# Mutating a nanobody against a Calidifontibacillus erzurumensis ATPase

The target is an ATPase from Calidifontibacillus erzurumensis, possibly a single domain of it.

Target sequence: MRDVLFLPATGDSEMVIATDCSGGIGEKANDILFVADNVVAYFAMRVAMMELLSVGATPSAVILSNFTGEKSWQAYMSGIQKVYEELGMNPLPLVGSTETNMMLQQSALGLTVLGTVLKNKKRIKKTPKNAAFAVIGVPLAGEKVLTEQALVAPLSLFKKCLDTPGVFEIVPVGSKGIFYEFQLMLTMNGFDRYNVDCSLPLNESSGPATCFLISYNRTFEQELQALCGRHFHKINIEY

Starting nanobody, numbered sequentially along the chain: DVQLQASGGGSVQAGGSLRLSCVASQNALNFPVMGWYRQVPGSQRERVALIIKNEIEYAGSVEGRFTISRDNAKNSIYLQMNNLKPEDSAVYYCRALHRKIYWGQGTQVTVSS

Here is the predicted structure of the unmutated complex.
């Protein structure tokens, strides 16, 4: 379905788990891509939070598995804090573990966000047949995430889209690209026959969720275009 | 590139059973969606049964009579069709989502009254 795990909880709620990882990216000599450690953690936290929030969950805790080492801990915490600031959130309780026994040649971290969702508040299978669709942001991966930062969808904009009543569903776009996520969304909502046209490269990776899909009420299109500005890219769909 | 090979169609009298098979050329774990569609001449392809990651969905007209299953070791899905009716006669297509939609060539099912 979505890239989160749902587990039973009490009453009308489920536990939701979203996770992301990063490997070979950071400040070590043997890293595949040199990136400041705070930026690495920012994007890992961004991905996990976007996945969790997009299903209608309320986040409650963070787990950080730090394989990189002690020197990166404070930078990782700074990256996580930046996500809270961009979403307008208070910090969540965090537990972490740092590898100190094995000195890895490359950077690695795992970042998990826990939350809860009311079963009737899940933002899954909520897209009606007459909905419109758009991509907010541009699919970027690797060094382009850093060199083309202005094209990355802001988390503040993601939060505003979450809070817009005319938006039915939001889906972060990952490494499999826009078309993969869009067809999965359409399949889950019972759309079987369609042709798709979009100005964006539909199969390019959006590795750290640099863009996201929305399904929305057509009457809100002008409001969403005004809100998202240059980040708004309509998906034209023919049935 | 993904190749889907559907088989198992044939002729059967009403009330009979058939089992369709679809073999994928790649690891089935790479497909978040796999399933069966059918088409009567002059109509659009319609959904019959899908496996969507952890969820199975059936068309209302086949629920209780058809069963979709997956065998990841064989990169295959199956459609067990029981209590077949003349209106089930169609070409059955295997469909998968990987990075895009892929279709098999189809297999004919004919149910005589």

All structures here, and all verdicts on whether a mutation strengthens, weakens or maintains binding, come from computation rather than measurement.

## CDR3 beside the target helix

Problem: In trial 1, what does H98L, in the binder's CDR3 loop, do to the starting design?

Solution: Computed binding stays about the same. The histidine only grazes target Y180, and the leucine finds no lasting partner on the target, so little is given up or gained. The starting design remains the current lead.

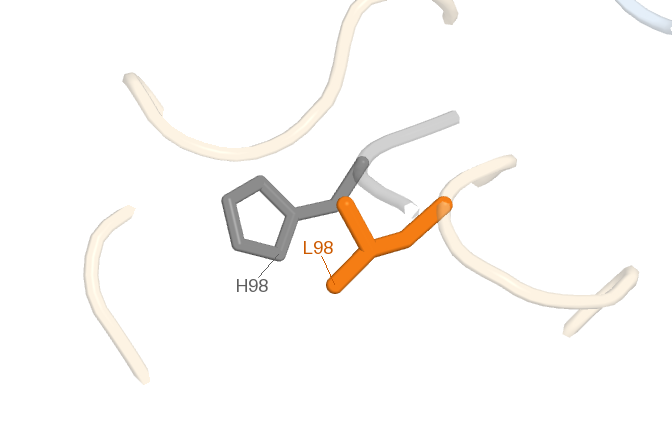
Binder mutation H98L is shown with the old side chain in gray and the new one in orange; target residues, blue in the close-ups, are too distant to appear here. These views use one predicted model apiece and draw its polar contacts as dashes; some don't hold up in repeat predictions, and the text doesn't count them.

Problem: Trial 2 puts an acidic side chain into CDR3 with L97D. How does the design fare?

Solution: It is predicted to bind more tightly. The leucine rests against target Q183 and L184, both in a helix. The aspartate gives up L184 but stays against Q183 and forms a hydrogen bond with it, which a leucine side chain cannot do.

Other binder residues change their contacts too. R95 gains a hydrogen bond to target T187, R99 meets target N203, and I101 settles against target Y194, while binder E55 loses its salt bridge to target K125. The benefit may therefore come from a better seating of CDR3 as a whole, as well as from a polar partner for the glutamine. L97D is carried forward in the current lead.

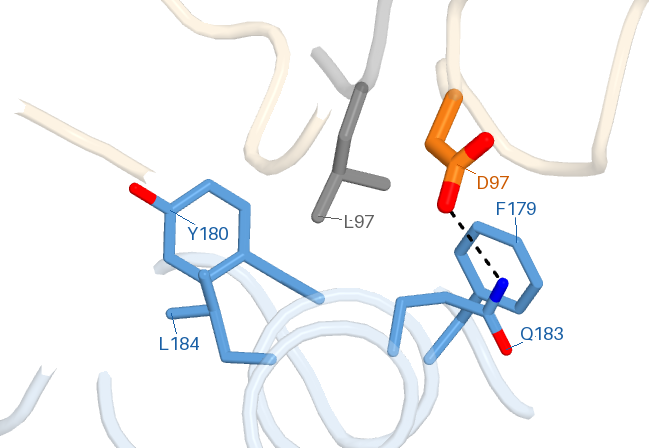
Binder mutation L97D is shown with target F179, Y180, Q183 and L184.

Problem: With D97 now in the binder, what is the effect of H98L in trial 3?

Solution: The variant ranks worse than the current lead. Histidine and leucine both merely brush target F179, so the contacts do not explain the decline. A mutation that is neutral in one sequence can evidently carry a predicted cost once its neighbor changes. The binder keeps H98.

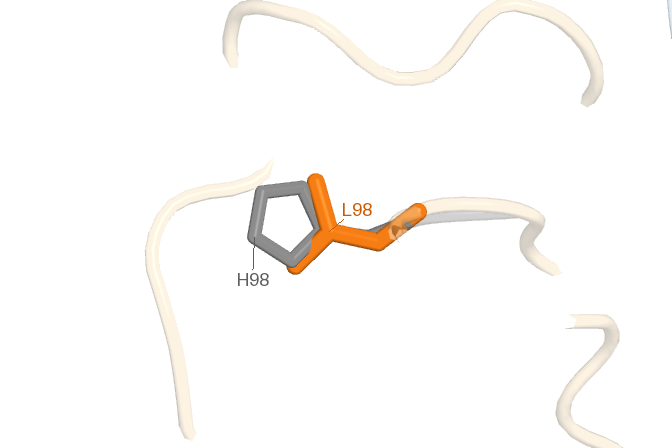
Binder mutation H98L is shown, with no target residue near enough to draw.

## The CDR2 side of the interface

Problem: Trial 4 exchanges a hydrophobic CDR2 residue for a polar one of similar size. What follows from L50N?

Solution: Computed binding goes down sharply. Binder L50 makes only glancing contact with target T187, yet with asparagine the nanobody cannot be placed on the target with confidence. So faint a contact hardly accounts for the loss. The leucine may instead support the shape of the binder's own binding surface, and it stays.

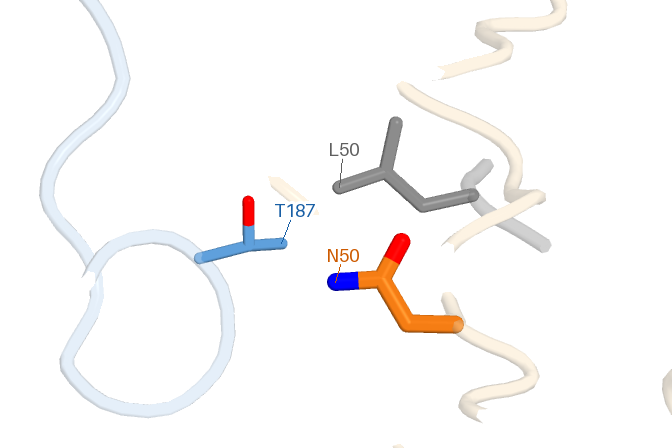
Binder mutation L50N is shown beside target T187.

Problem: What happens in trial 5, when I52G removes a side chain from CDR2?

Solution: The design is predicted to bind far more weakly. Binder I52 lies against target T187, whose methyl group suits a hydrophobic neighbor, and the glycine variant yields no reliable bound arrangement. Glycine offers no side chain for packing and also loosens the backbone, so either effect could be responsible. I52 is retained.

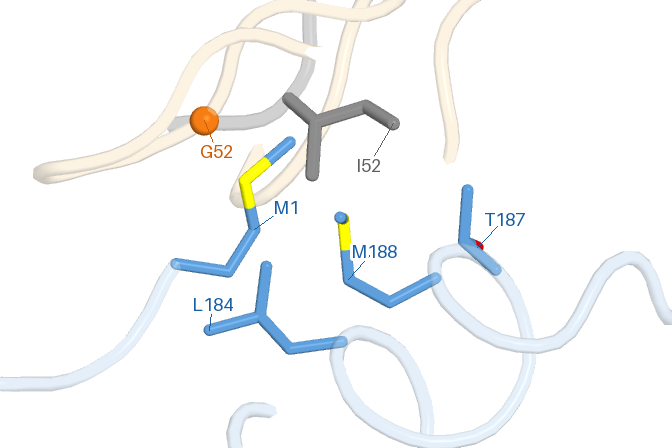
Binder mutation I52G is shown with target M1, L184, T187 and M188.

## CDR3 and CDR1 along the target helix

Problem: Trial 6 reverses a charge at the base of CDR3. How does R95E compare with the current lead?

Solution: It ranks far worse. Binder R95 links two parts of the target, with a hydrogen bond to T187 in the helix and a salt bridge to D192 in the following loop. With glutamate, no trustworthy complex emerges. The shorter, negative side chain probably forfeits those interactions and may be repelled by target D192. The mutation is dropped.

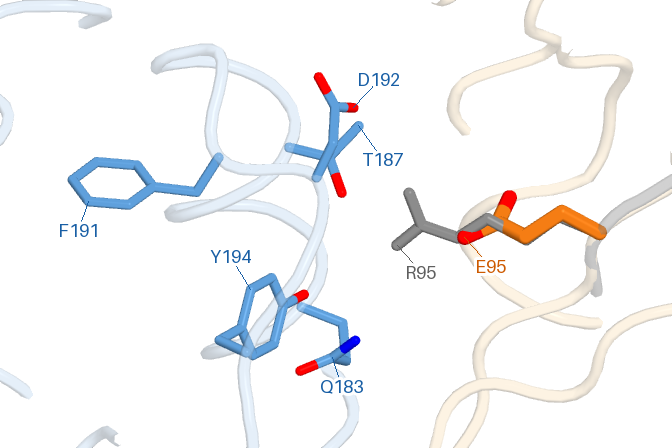
Binder mutation R95E is laid onto the earlier design's pose, with target Q183, T187, F191, D192 and Y194.

Problem: In trial 7, what comes of D97M, which places a flexible, nonpolar side chain in CDR3?

Solution: Computed binding goes down. Methionine touches target Q183 and L184, much as the original leucine does, but lacks the aspartate's hydrogen bond to Q183. Binder R95 also loses its hydrogen bond to target T187 and its salt bridge to target D192, bonding to the D192 backbone instead.

Both hydrophobic residues tried at binder position 97 thus rank below aspartate, and both leave R95 without its bond to target T187. This suggests that D97 helps partly by positioning the arginine. The current lead is unchanged.

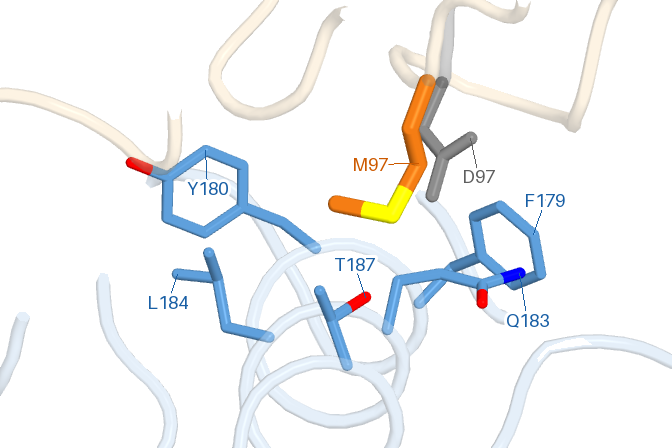
Binder mutation D97M is shown with target F179, Y180, Q183, L184 and T187.

Problem: Trial 8 moves to CDR1. What does P32L do?

Solution: The variant is predicted to bind more weakly. Binder P32 nestles against target Y180 and L184, and leucine keeps both partners while also reaching target Q183. The contacts alone do not explain the result. One possibility is that proline's ring holds CDR1 in a useful shape that leucine cannot maintain. P32 stays.

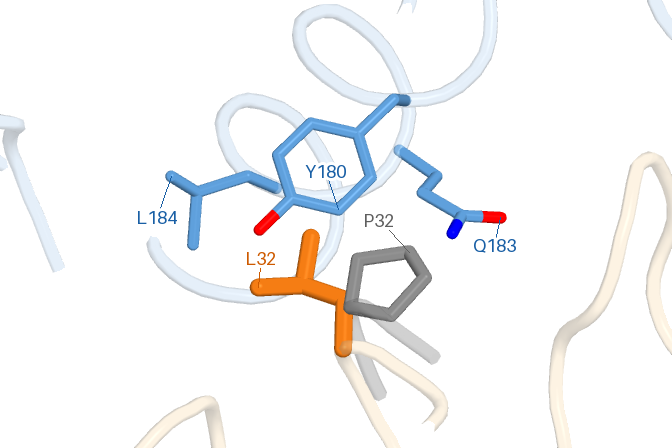
Binder mutation P32L is shown with target Y180, Q183 and L184.

Problem: How does the design respond in trial 9 to R95L, an uncharged replacement in CDR3?

Solution: Computed binding goes down steeply, and the variant's position on the target becomes uncertain. A leucine side chain can supply neither the hydrogen bond to target T187 nor the salt bridge to target D192. Since leucine and glutamate both fare so badly, charge repulsion cannot be the whole explanation. The arginine's reach, positive charge and hydrogen bond donors are probably valuable in themselves, and R95 remains.

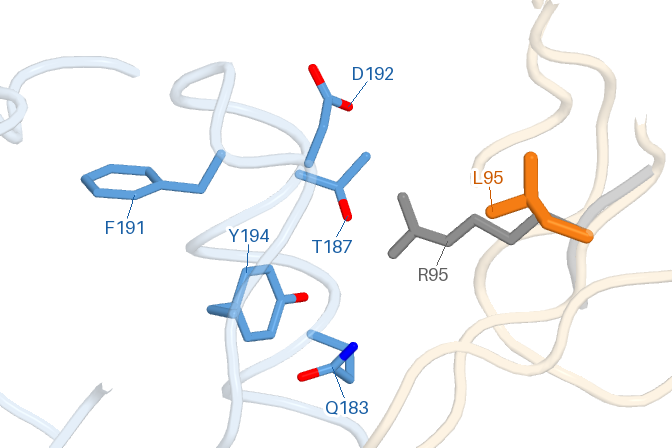
Binder mutation R95L is overlaid on the earlier design's pose, with target Q183, T187, F191, D192 and Y194.

Problem: Trial 10 tests an unbranched side chain in CDR1. Where does P32M rank?

Solution: It ranks worse than the current lead. Methionine keeps the proline's contact with target Y180 and adds target F179 and Q183, but loses target L184. That loss is unlikely to be the sole cause, because P32L preserves the contact and also falls behind. A preference for a compact, rigid residue fits both results. The proline is kept.

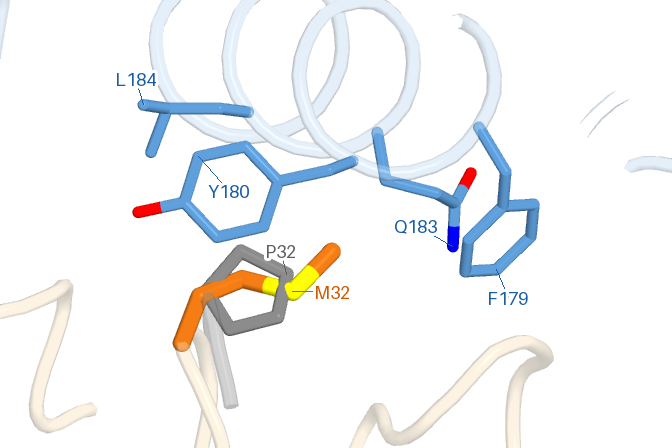
Binder mutation P32M is shown with target F179, Y180, Q183 and L184.

## CDR3 at the target loops, and the edge of CDR1

Problem: In trial 11, I101Q brings an amide to the far end of CDR3. What is the result?

Solution: Computed binding goes up. The isoleucine sits against target Q183 and Y194, whereas the glutamine forms a hydrogen bond to the backbone of target D192. Loops often leave backbone groups available for bonding, which may be why an amide suits this spot.

Nearby, binder R95 gains a hydrogen bond to target Y194, and binder framework residue W103 comes to rest against target R193. There are apparent costs as well: binder R45 approaches the like charge of target R193, and binder D97 loses its hydrogen bond to target Q183. The new contacts with the loop seem to outweigh these. I101Q joins L97D in the current lead.

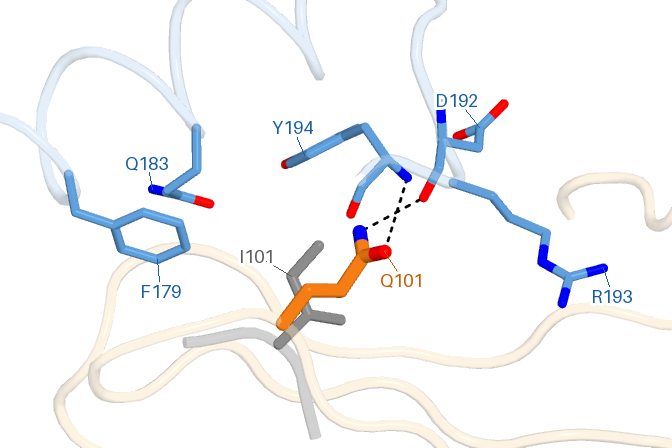
Binder mutation I101Q is shown with target F179, Q183, D192, R193 and Y194.

Problem: What does trial 12 show when R99G takes a long side chain out of CDR3?

Solution: The design is predicted to bind more weakly. Binder R99 leans on target N203, while glycine only skims target F179 and N203. Reduced packing is a plausible cause, perhaps together with a floppier CDR3. The mutation is not kept.

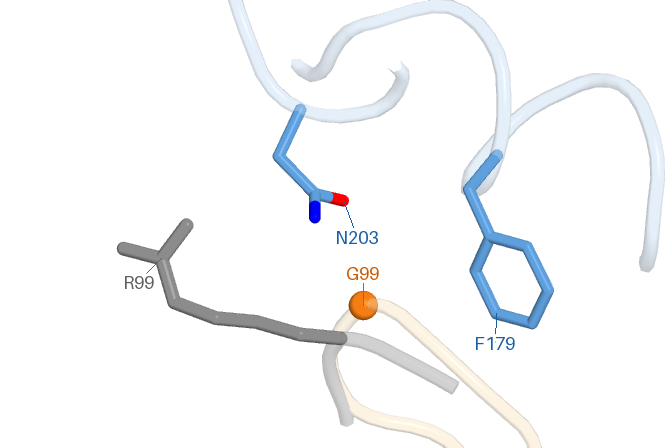
Binder mutation R99G is shown with target F179 and N203.

Problem: Trial 13 swaps one hydrophobic residue for another at the edge of CDR1. How does M34V fare?

Solution: It ranks about level with the current lead. Neither methionine nor valine holds a steady contact with the target. This position usually faces a nanobody's core, which appears to tolerate the exchange. The binder keeps M34.

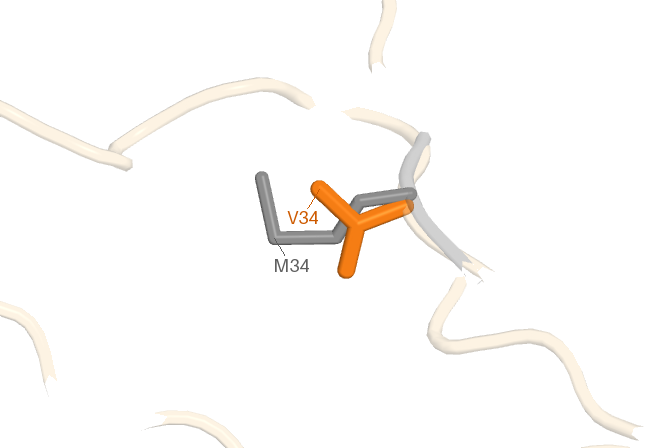
Binder mutation M34V is shown, with no target residue close enough to appear.

Problem: In trial 14, R99K replaces one basic CDR3 residue with another. What is the effect?

Solution: Computed binding is essentially unchanged. Lysine lies against target N203 as arginine does, and an added backbone hydrogen bond with that residue brings no clear advantage. Taken with R99G, this suggests that a long side chain matters more than arginine's particular tip. Whether the positive charge is needed remains open. The current lead retains R99.

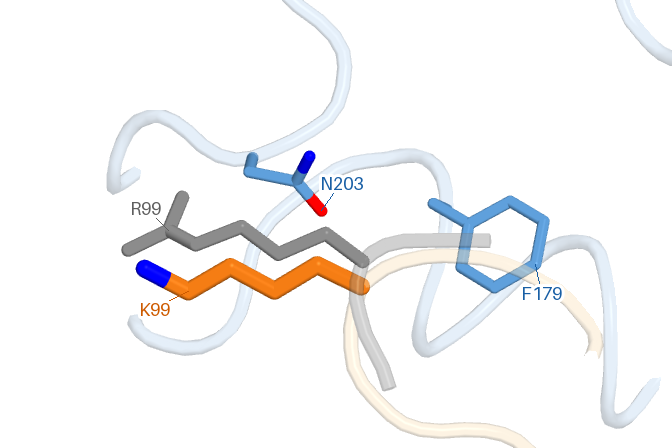
Binder mutation R99K is shown with target F179 and N203.

## The whole interface

The best design overall carries L97D+I101Q. It is predicted to bind far more tightly than the starting nanobody, and its interface is modelled with confidence.

Final sequence: DVQLQASGGGSVQAGGSLRLSCVASQNALNFPVMGWYRQVPGSQRERVALIIKNEIEYAGSVEGRFTISRDNAKNSIYLQMNNLKPEDSAVYYCRADHRKQYWGQGTQVTVSS

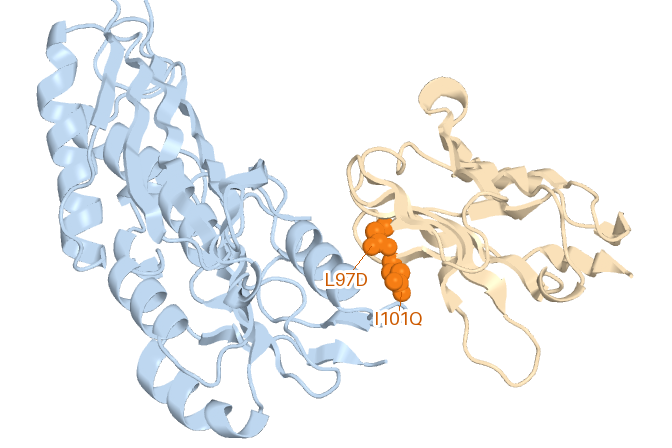
The whole final complex is shown with the target in pale blue, the binder in pale orange and the side chains changed by L97D+I101Q as orange spheres.

The predictions favor a binder that packs against the target helix at Y180, Q183, L184 and T187 and offers polar partners to the target loop from D192 to Y194. Along the helix, they favor a compact proline at binder position 32, a hydrophobic isoleucine at 52, and aspartate over leucine or methionine at 97. Toward the target loops, they favor glutamine over isoleucine at binder position 101 and a long side chain, arginine or lysine, at 99. Binder R95 connects helix and loop, with hydrogen bonds to target T187 and Y194 in the final model.

Other modelled contacts are untested by mutation. Binder framework residues Y37 and R47 engage target D192 through a hydrogen bond and a salt bridge respectively, binder V33 rests on target T187, and binder K53 pairs with target D3.

The predictions weigh most heavily against an acidic or hydrophobic replacement for binder R95, glycine at 52 and asparagine at 50. They also disfavor larger hydrophobic residues at binder position 32, glycine at 99, and leucine at 98 once D97 is present.